# An antibody Fv against a DUF1844 domain-containing protein

The target is a DUF1844 domain-containing protein from unclassified Candidatus Latescibacteria.

Target sequence: MADKTKNNSSAEQNQALFVQLVTMLYSAAMQQMGKLVNPLTNKIEKNLEHAKLSIDMLSMVEEKTRGNLSDEEARFLADSLFQLRMNYVDEAKKTAEGEKEAPKEEKKAEK

Starting Fv, numbered sequentially along each chain: VH: QVQLVQSGAEVKKPGASVKVSCKASGYTFSVSAIVWVRQAPGQGLEWMGDLDPLIGFAFYSENFKGRVTMTRDTSTSTVYMELSSLRSEDTAVYYCARWDLLKSYIDHWGQGTLVTVSS VL: DIQMTQSPSSLSASVGDRVTITCQASQDIYTFVSWYQQKPGKAPKLLIYYTDSLADGVPSRFSGSGSGQDYTLTISSLQPEDFATYYCLQHLLFLKTFGQGTKLEIK

Co-folded model of the target and the binder:
Amino acid sequence: MADKTKNNSSAEQNQALFVQLVTMLYSAAMQQMGKLVNPLTNKIEKNLEHAKLSIDMLSMVEEKTRGNLSDEEARFLADSLFQLRMNYVDEAKKTAEGEKEAPKEEKKAEK
Amino acid sequence: QVQLVQSGAEVKKPGASVKVSCKASGYTFSVSAIVWVRQAPGQGLEWMGDLDPLIGFAFYSENFKGRVTMTRDTSTSTVYMELSSLRSEDTAVYYCARWDLLKSYIDHWGQGTLVTVSS
Amino acid sequence: DIQMTQSPSSLSASVGDRVTITCQASQDIYTFVSWYQQKPGKAPKLLIYYTDSLADGVPSRFSGSGSGQDYTLTISSLQPEDFATYYCLQHLLFLKTFGQGTKLEIK
Repeated sequence: MADKTKNNSSAEQNQALFVQLVTMLYSAAMQQMGKLVNPLTNKIEKNLEHAKLSIDMLSMVEEKTRGNLSDEEARFLADSLFQLRMNYVDEAKKTAEGEKEAPKEEKKAEK
Repeated sequence: QVQLVQSGAEVKKPGASVKVSCKASGYTFSVSAIVWVRQAPGQGLEWMGDLDPLIGFAFYSENFKGRVTMTRDTSTSTVYMELSSLRSEDTAVYYCARWDLLKSYIDHWGQGTLVTVSS
Repeated sequence: DIQMTQSPSSLSASVGDRVTITCQASQDIYTFVSWYQQKPGKAPKLLIYYTDSLADGVPSRFSGSGSGQDYTLTISSLQPEDFATYYCLQHLLFLKTFGQGTKLEIK
């Protein structure tokens, strides 16, 4: 139960911080899926395992904030997660299709 | 209150580059993305790419990948779109627009910048 | 890439008419659709977001609906100021795609 209606300035600051937090994790996941250049290295560096971790962090944020977000904040977080999950599935599918097309001797079956 | 003011019209020759600026004011720059959309004469709207406000990353349409670069200068609240290797088909009005990250739509548009590519 | 096929490409109608414009996506876009109005020489203006939510200051004669691949903008009683070109926009997979536009003209 949040009492945010009694402090509009604090609520506005928290909304901006919330958007920034979600955007940071969203961008990290996007970079790790190869959709963005990593700003620290200025290169595209794909790592689907790390992308999944970033998405899982946002999923945890959604779970722990349930019932404490405005409708707009909740929609923003849910839509961000949905878009990330759709992209993750798409990228994982491309990786699986690439493995099927590789020479069998080079692509030994994983457990 | 929210304003996106673009640089003036440009006339370019094929093979040149153009850099259009978009100065943002009246809102918190870091919580909105800037979308670039162009419109050739008599044609529809074409999305070119997005520039994310927080870390400055850009998403580009495949139709422009390799020819378009989007950058920002946070000290002046200005974003830039540079299109290289211009062709006559690139003649269009180029818009910057604000993507509201929270609400997920375009809510404000710049006035547009006409770029004419002719020999 | 997700393609948006908008129909009709143009439409003639009279003041007071009910007008329906459709967009069909090449795949399910899960309600990630907004609609924009553009008058000649002007930048576009938001009408509808998330398929059916009316933007601030937009008259209630505008409405949106749809799901899956099929989305619709409806103007229940056309007014003189509604003659314009209309665009849908999808934003599901990082990449955005506008429909080709529907030009709405006075009959």

All structures and binding outcomes here come from a structure prediction model, and none has been measured experimentally.

## The first loops and VL CDR3

In the first trial, VH S30A + VL F32Y boosts predicted binding over the starting design. Alanine gives up the serine's hydrogen bond to target Q20 but still rests against that residue. Tyrosine keeps the phenylalanine's contacts with target D79 and F82 and adds a hydrogen bond to D79. A hydroxyl suits this acidic neighbour and may explain the gain, although the edits are not separated. Both enter the baseline, the best design so far.

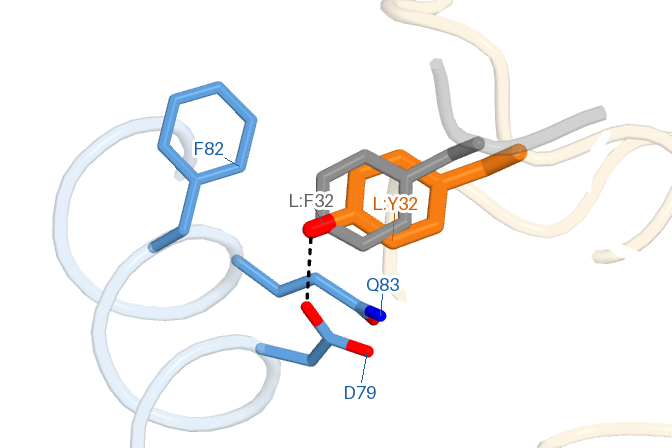
VL F32Y beside target D79, F82 and Q83, with the old side chain gray, the new one orange and target residues blue. Here and below, any dashes link polar atoms that lie close in one sampled model; only those that persist from model to model count as bonds in the text.

The predicted affinity of the VL L93N variant comes out ahead of the baseline. Leucine merely lies against target N87, whereas asparagine hydrogen-bonds to it and makes a backbone hydrogen bond with target Q83. Satisfying these polar groups appears to outweigh the loss of nearby nonpolar contacts with target F82 and M30. The edit is carried forward.

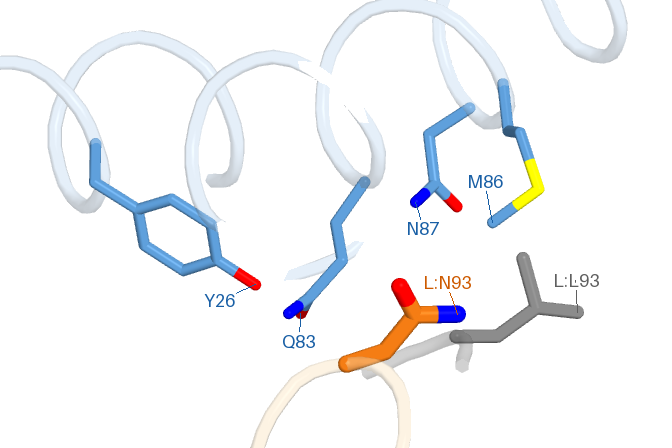
VL L93N with target Y26, Q83, M86 and N87.

## The CDR3 loops and neighbouring VH contacts

Carrying VH L102F, the binder is predicted to bind less well than the baseline. Both side chains reach target Q15, V19, E72, E73 and F76, but with phenylalanine, VH V31 loses contact with target A16, VH L101 with target V19, and VH K103 no longer lies closely against target E72. The larger, rigid ring may displace its neighbours, and leucine stays.

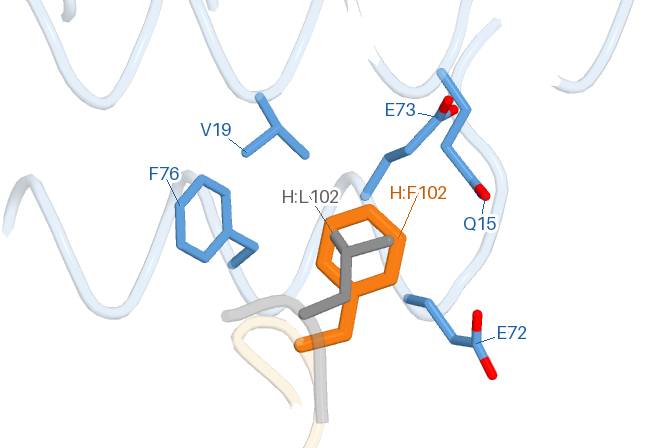
VH L102F among target Q15, V19, E72, E73 and F76.

Swapped into the baseline, VL F94I does not appreciably alter predicted binding. Isoleucine meets target Y26 just as phenylalanine does, suggesting that this contact needs no aromatic partner. The edit is not kept.

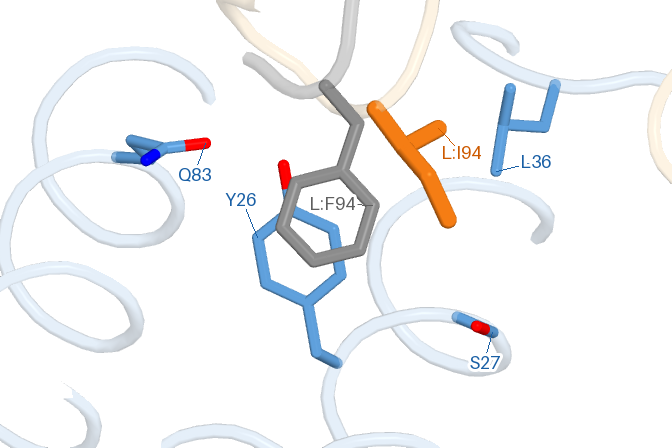
VL F94I near target Y26, S27, L36 and Q83.

The modelled affinity of the VH V31L variant comes out about even with the baseline. Valine touches target A16 and V19, while the longer leucine touches Q15 and V19. The exchange apparently offers no net benefit, and valine remains.

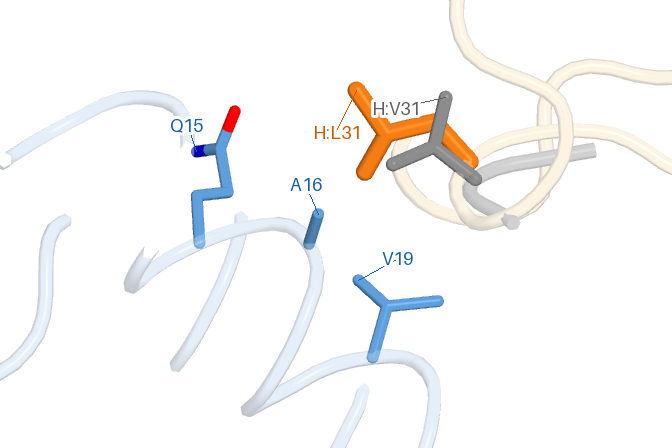
VH V31L beside target Q15, A16 and V19.

With VH L54F + VH L102F, the binder is impaired in predicted binding relative to the baseline. Each ring meets the same residues as the leucine it replaces, which for VH position 54 means target Q20. VH A30 gains a backbone hydrogen bond to target Q20, but VH K103 again loses its close fit against target E72. Since VH L102F is unfavorable alone, it could account for this result. Neither edit is retained.

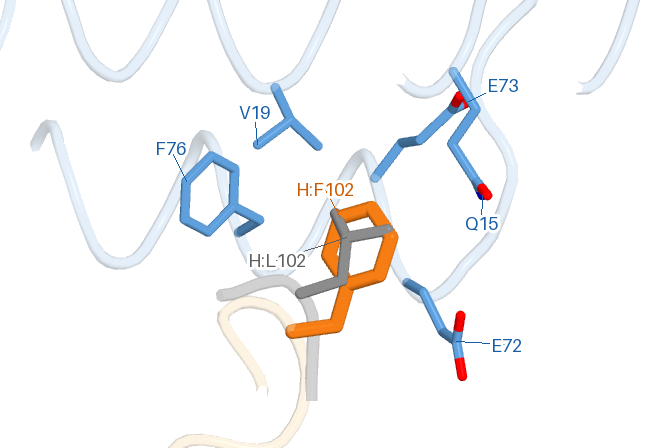
VH L102F surrounded by target Q15, V19, E72, E73 and F76.

## VL along the target helix from D79 to N87

Introduced together, VL Y30M + VL F94I greatly impairs predicted binding compared with the baseline. The tyrosine spans target F82 and M86, whereas methionine reaches only F82. VL Y32 also loses its contact with target Q83, and VL N93 its backbone hydrogen bond there. Isoleucine still meets target Y26 and is neutral alone, so the missing tyrosine is the likelier cause. The pair is discarded.

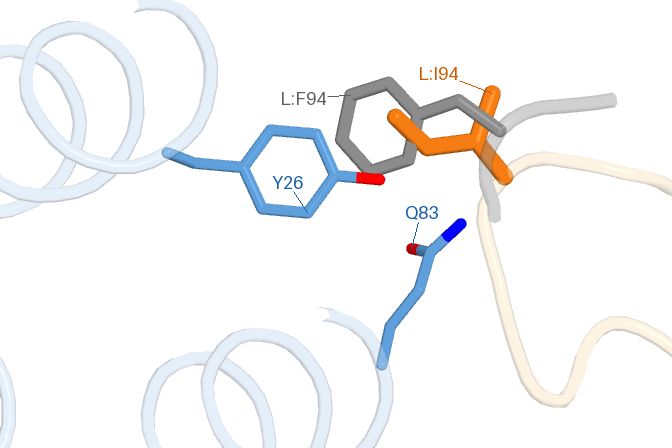
VL F94I with target Y26 and Q83.

The computed affinity of the VH A30T + VL N93L variant falls behind the baseline. Threonine only grazes target Q20, and the restored leucine brushes target Q83, M86 and N87 without the asparagine's hydrogen bonds. This agrees with the earlier benefit of VL N93, although the second edit and a shift in the binder's placement prevent a clean attribution. The baseline stands.

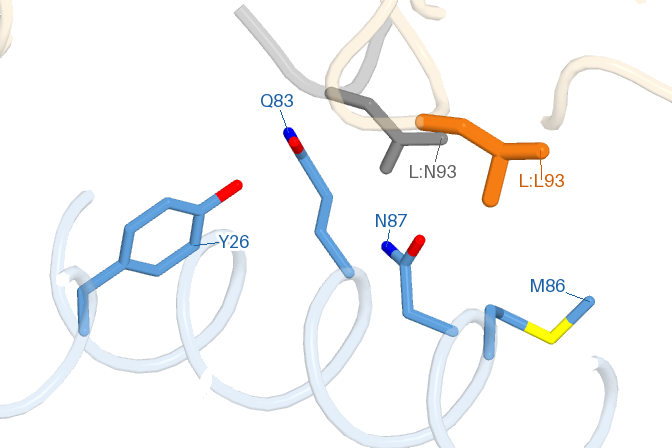
VL N93L facing target Y26, Q83, M86 and N87.

Carrying VL Y30S, the binder is expected to bind far more weakly than the baseline. Serine makes no stable contact where tyrosine covers target F82 and M86, and VL Y32 again loses target Q83. This single edit shows that the position matters, probably because a broad ring buries a hydrophobic patch that a short polar side chain cannot reach. Tyrosine is retained.

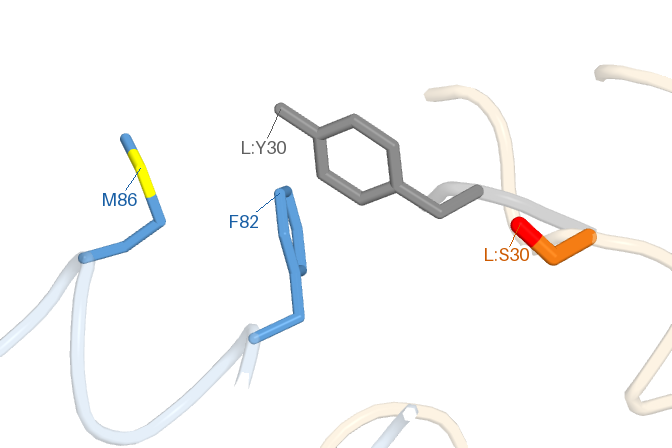
VL Y30S opposite target F82 and M86.

Placed in the baseline, VH D52S + VL Y32L weakens predicted binding. Serine loses the aspartate's marginal contact with target T23. Leucine only skims target D79 and Q83 and cannot reproduce the tyrosine's hydrogen bond to D79. The salt bridge from VH K103 to target E72 also disappears. These polar losses plausibly explain the decline, but neither edit is isolated, and neither is kept.

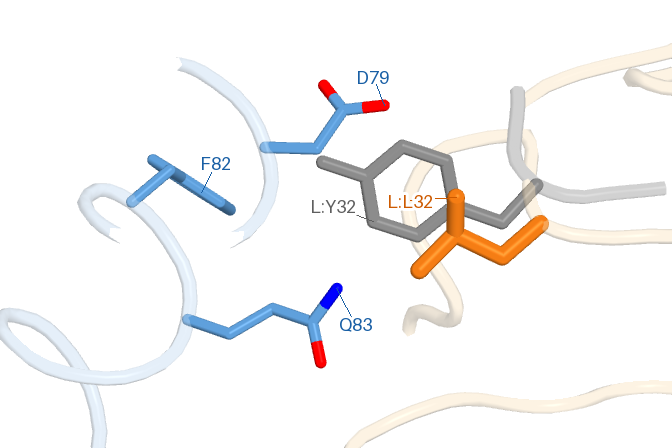
VL Y32L next to target D79, F82 and Q83.

## VH CDR1 and CDR2 and the VL loops

The predicted affinity of the VH I55F + VL F94N variant comes out ahead of the baseline. At VH position 55, isoleucine contacts target T23 and M24, while phenylalanine lies against Q20 and M24. At VL position 94, asparagine preserves the contact with target Y26. The new ring may cover the helix surface better, or the smaller amide may sit more comfortably in the VL loop, but the contacts do not settle which. Both edits join the baseline.

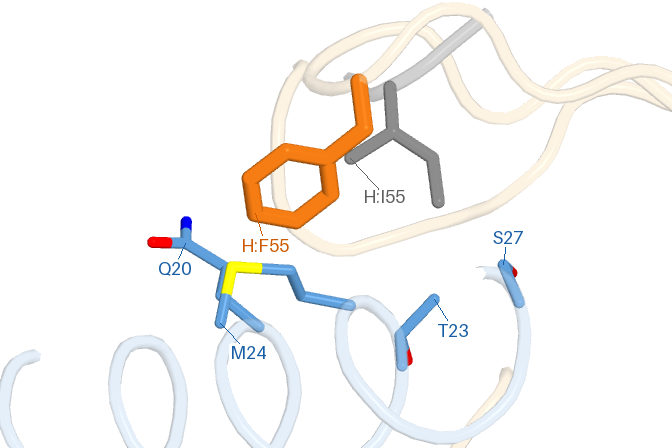
VH I55F against target Q20, T23, M24 and S27.

Bearing VH V31L + VL H91L, the binder has poorer predicted binding than the new baseline. Either residue at VH position 31 touches target A16, and neither at VL position 91 holds a target contact, yet VH L101 loses target F76. Because VH V31L is neutral on the earlier baseline, an indirect effect of replacing the histidine is plausible, though unproven. Both edits are dropped.

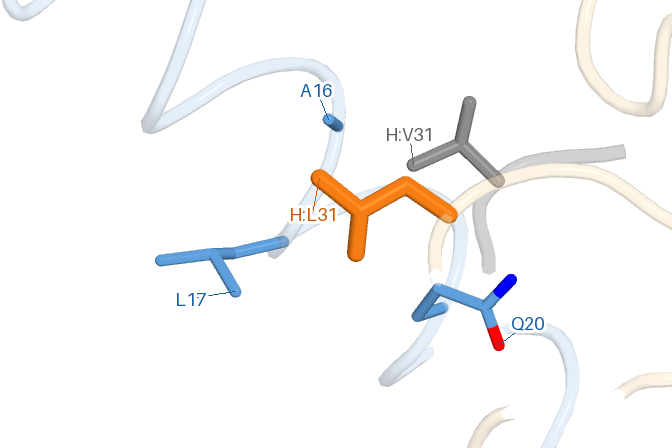
VH V31L near target A16, L17 and Q20.

Swapped into the baseline, VL Y30Q + VL L92F sharply reduces modelled binding. Glutamine keeps the tyrosine's contact with target F82 but loses M86. At VL position 92, phenylalanine trades the leucine's contact with target Q83 for F82 and M86, and VL N94 gains a backbone hydrogen bond to target Q83. The result resembles the other replacements of VL Y30, suggesting that a ring supplied from another loop is no substitute, although VL L92F may carry its own cost. The baseline is unchanged.

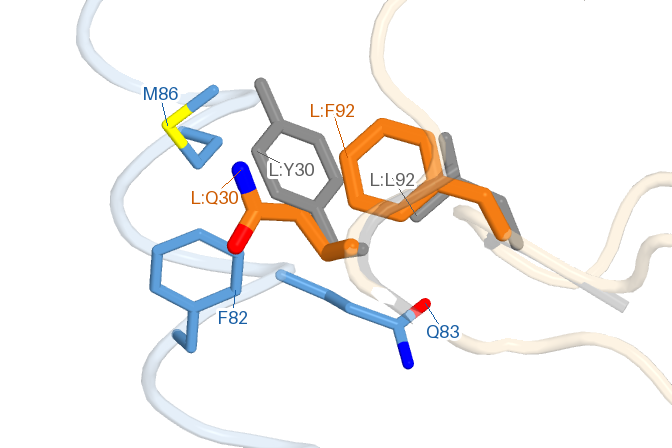
VL Y30Q + VL L92F with target F82, Q83 and M86.

## VL CDR2 and the interface rim

The computed affinity of the VL T31D variant is about level with the baseline. Neither threonine nor aspartate engages the target steadily, which probably explains why a new charge is tolerated between VL Y30 and VL Y32. Threonine stays.

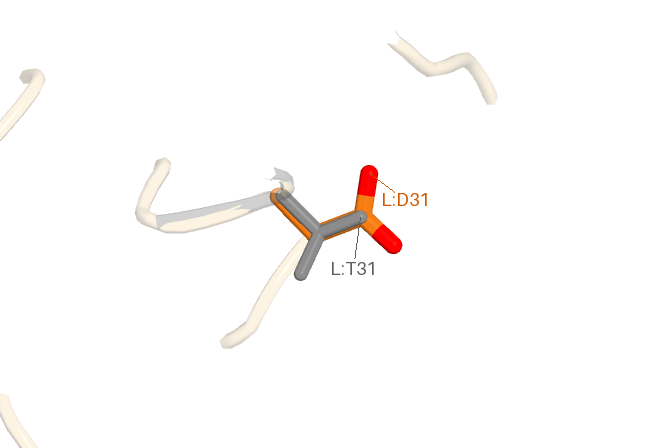
VL T31D, with no target residue close enough to be drawn.

Carrying VL Y50F, the binder is essentially unchanged from the baseline in predicted binding. The ring still lies against target R75, but the hydrogen bond to target D79 goes with the hydroxyl. That bond seems dispensable, perhaps because VL Y32 also bonds to the same carboxylate. The edit is not adopted.

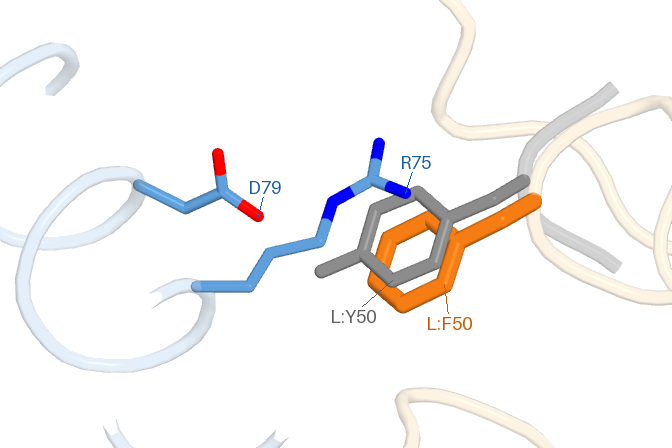
VL Y50F beside target R75 and D79.

Added to the baseline, VH L54V + VH Y105R leaves predicted binding much as it was. The shorter valine keeps only a glancing contact with target Q20, while VH V31 gains one with target V19. Neither tyrosine nor arginine at VH position 105 makes a lasting target contact. These small changes may balance or simply matter little, and the pair is not carried forward.

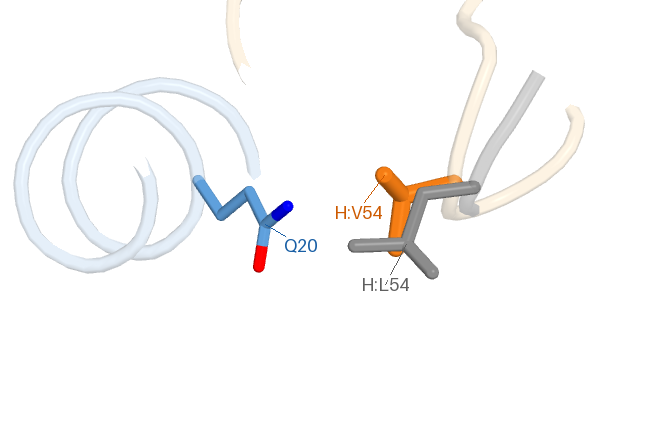
VH L54V next to target Q20.

## The interface as a whole

The best design overall carries VH S30A + VH I55F + VL F32Y + VL L93N + VL F94N. It is predicted to bind far better than the starting Fv, and its interface is modelled with confidence.

Final sequence: VH: QVQLVQSGAEVKKPGASVKVSCKASGYTFAVSAIVWVRQAPGQGLEWMGDLDPLFGFAFYSENFKGRVTMTRDTSTSTVYMELSSLRSEDTAVYYCARWDLLKSYIDHWGQGTLVTVSS VL: DIQMTQSPSSLSASVGDRVTITCQASQDIYTYVSWYQQKPGKAPKLLIYYTDSLADGVPSRFSGSGSGQDYTLTISSLQPEDFATYYCLQHLNNLKTFGQGTKLEIK

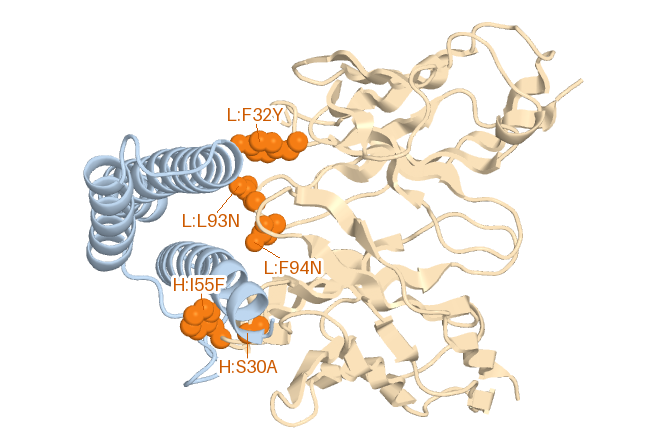
The whole final complex, with the target pale blue, the binder pale orange and side chains that differ from the start as orange spheres.

Along the target helix from D79 to N87, the predictions favor aromatic coverage combined with specific hydrogen bonds. The clearest preference is for tyrosine at VL position 30, over target F82 and M86. Asparagine at VL position 93 suits target Q83 and N87 better than leucine does. Tyrosine is also favored at VL position 32, where it bonds to target D79, although that evidence comes from paired edits.

On the VH side, the predictions favor leucine at position 102, among target Q15, V19, E72, E73 and F76. It is flanked by hydrophobic VH L101 and by VH K103, which pairs with target E72, while VH F57 and F59 cover target L36; these supporting positions remain untested. VH F55 against target Q20 and M24 is favored in combination with VL N94.

The predictions tolerate isoleucine at VL position 94, aspartate at VL position 31 and loss of the VL Y50 hydroxyl. They argue against phenylalanine at VH position 102, against leucine at VL position 93 and, less certainly, at VL positions 32 and 91, and above all against replacing VL Y30 with a small or flexible side chain.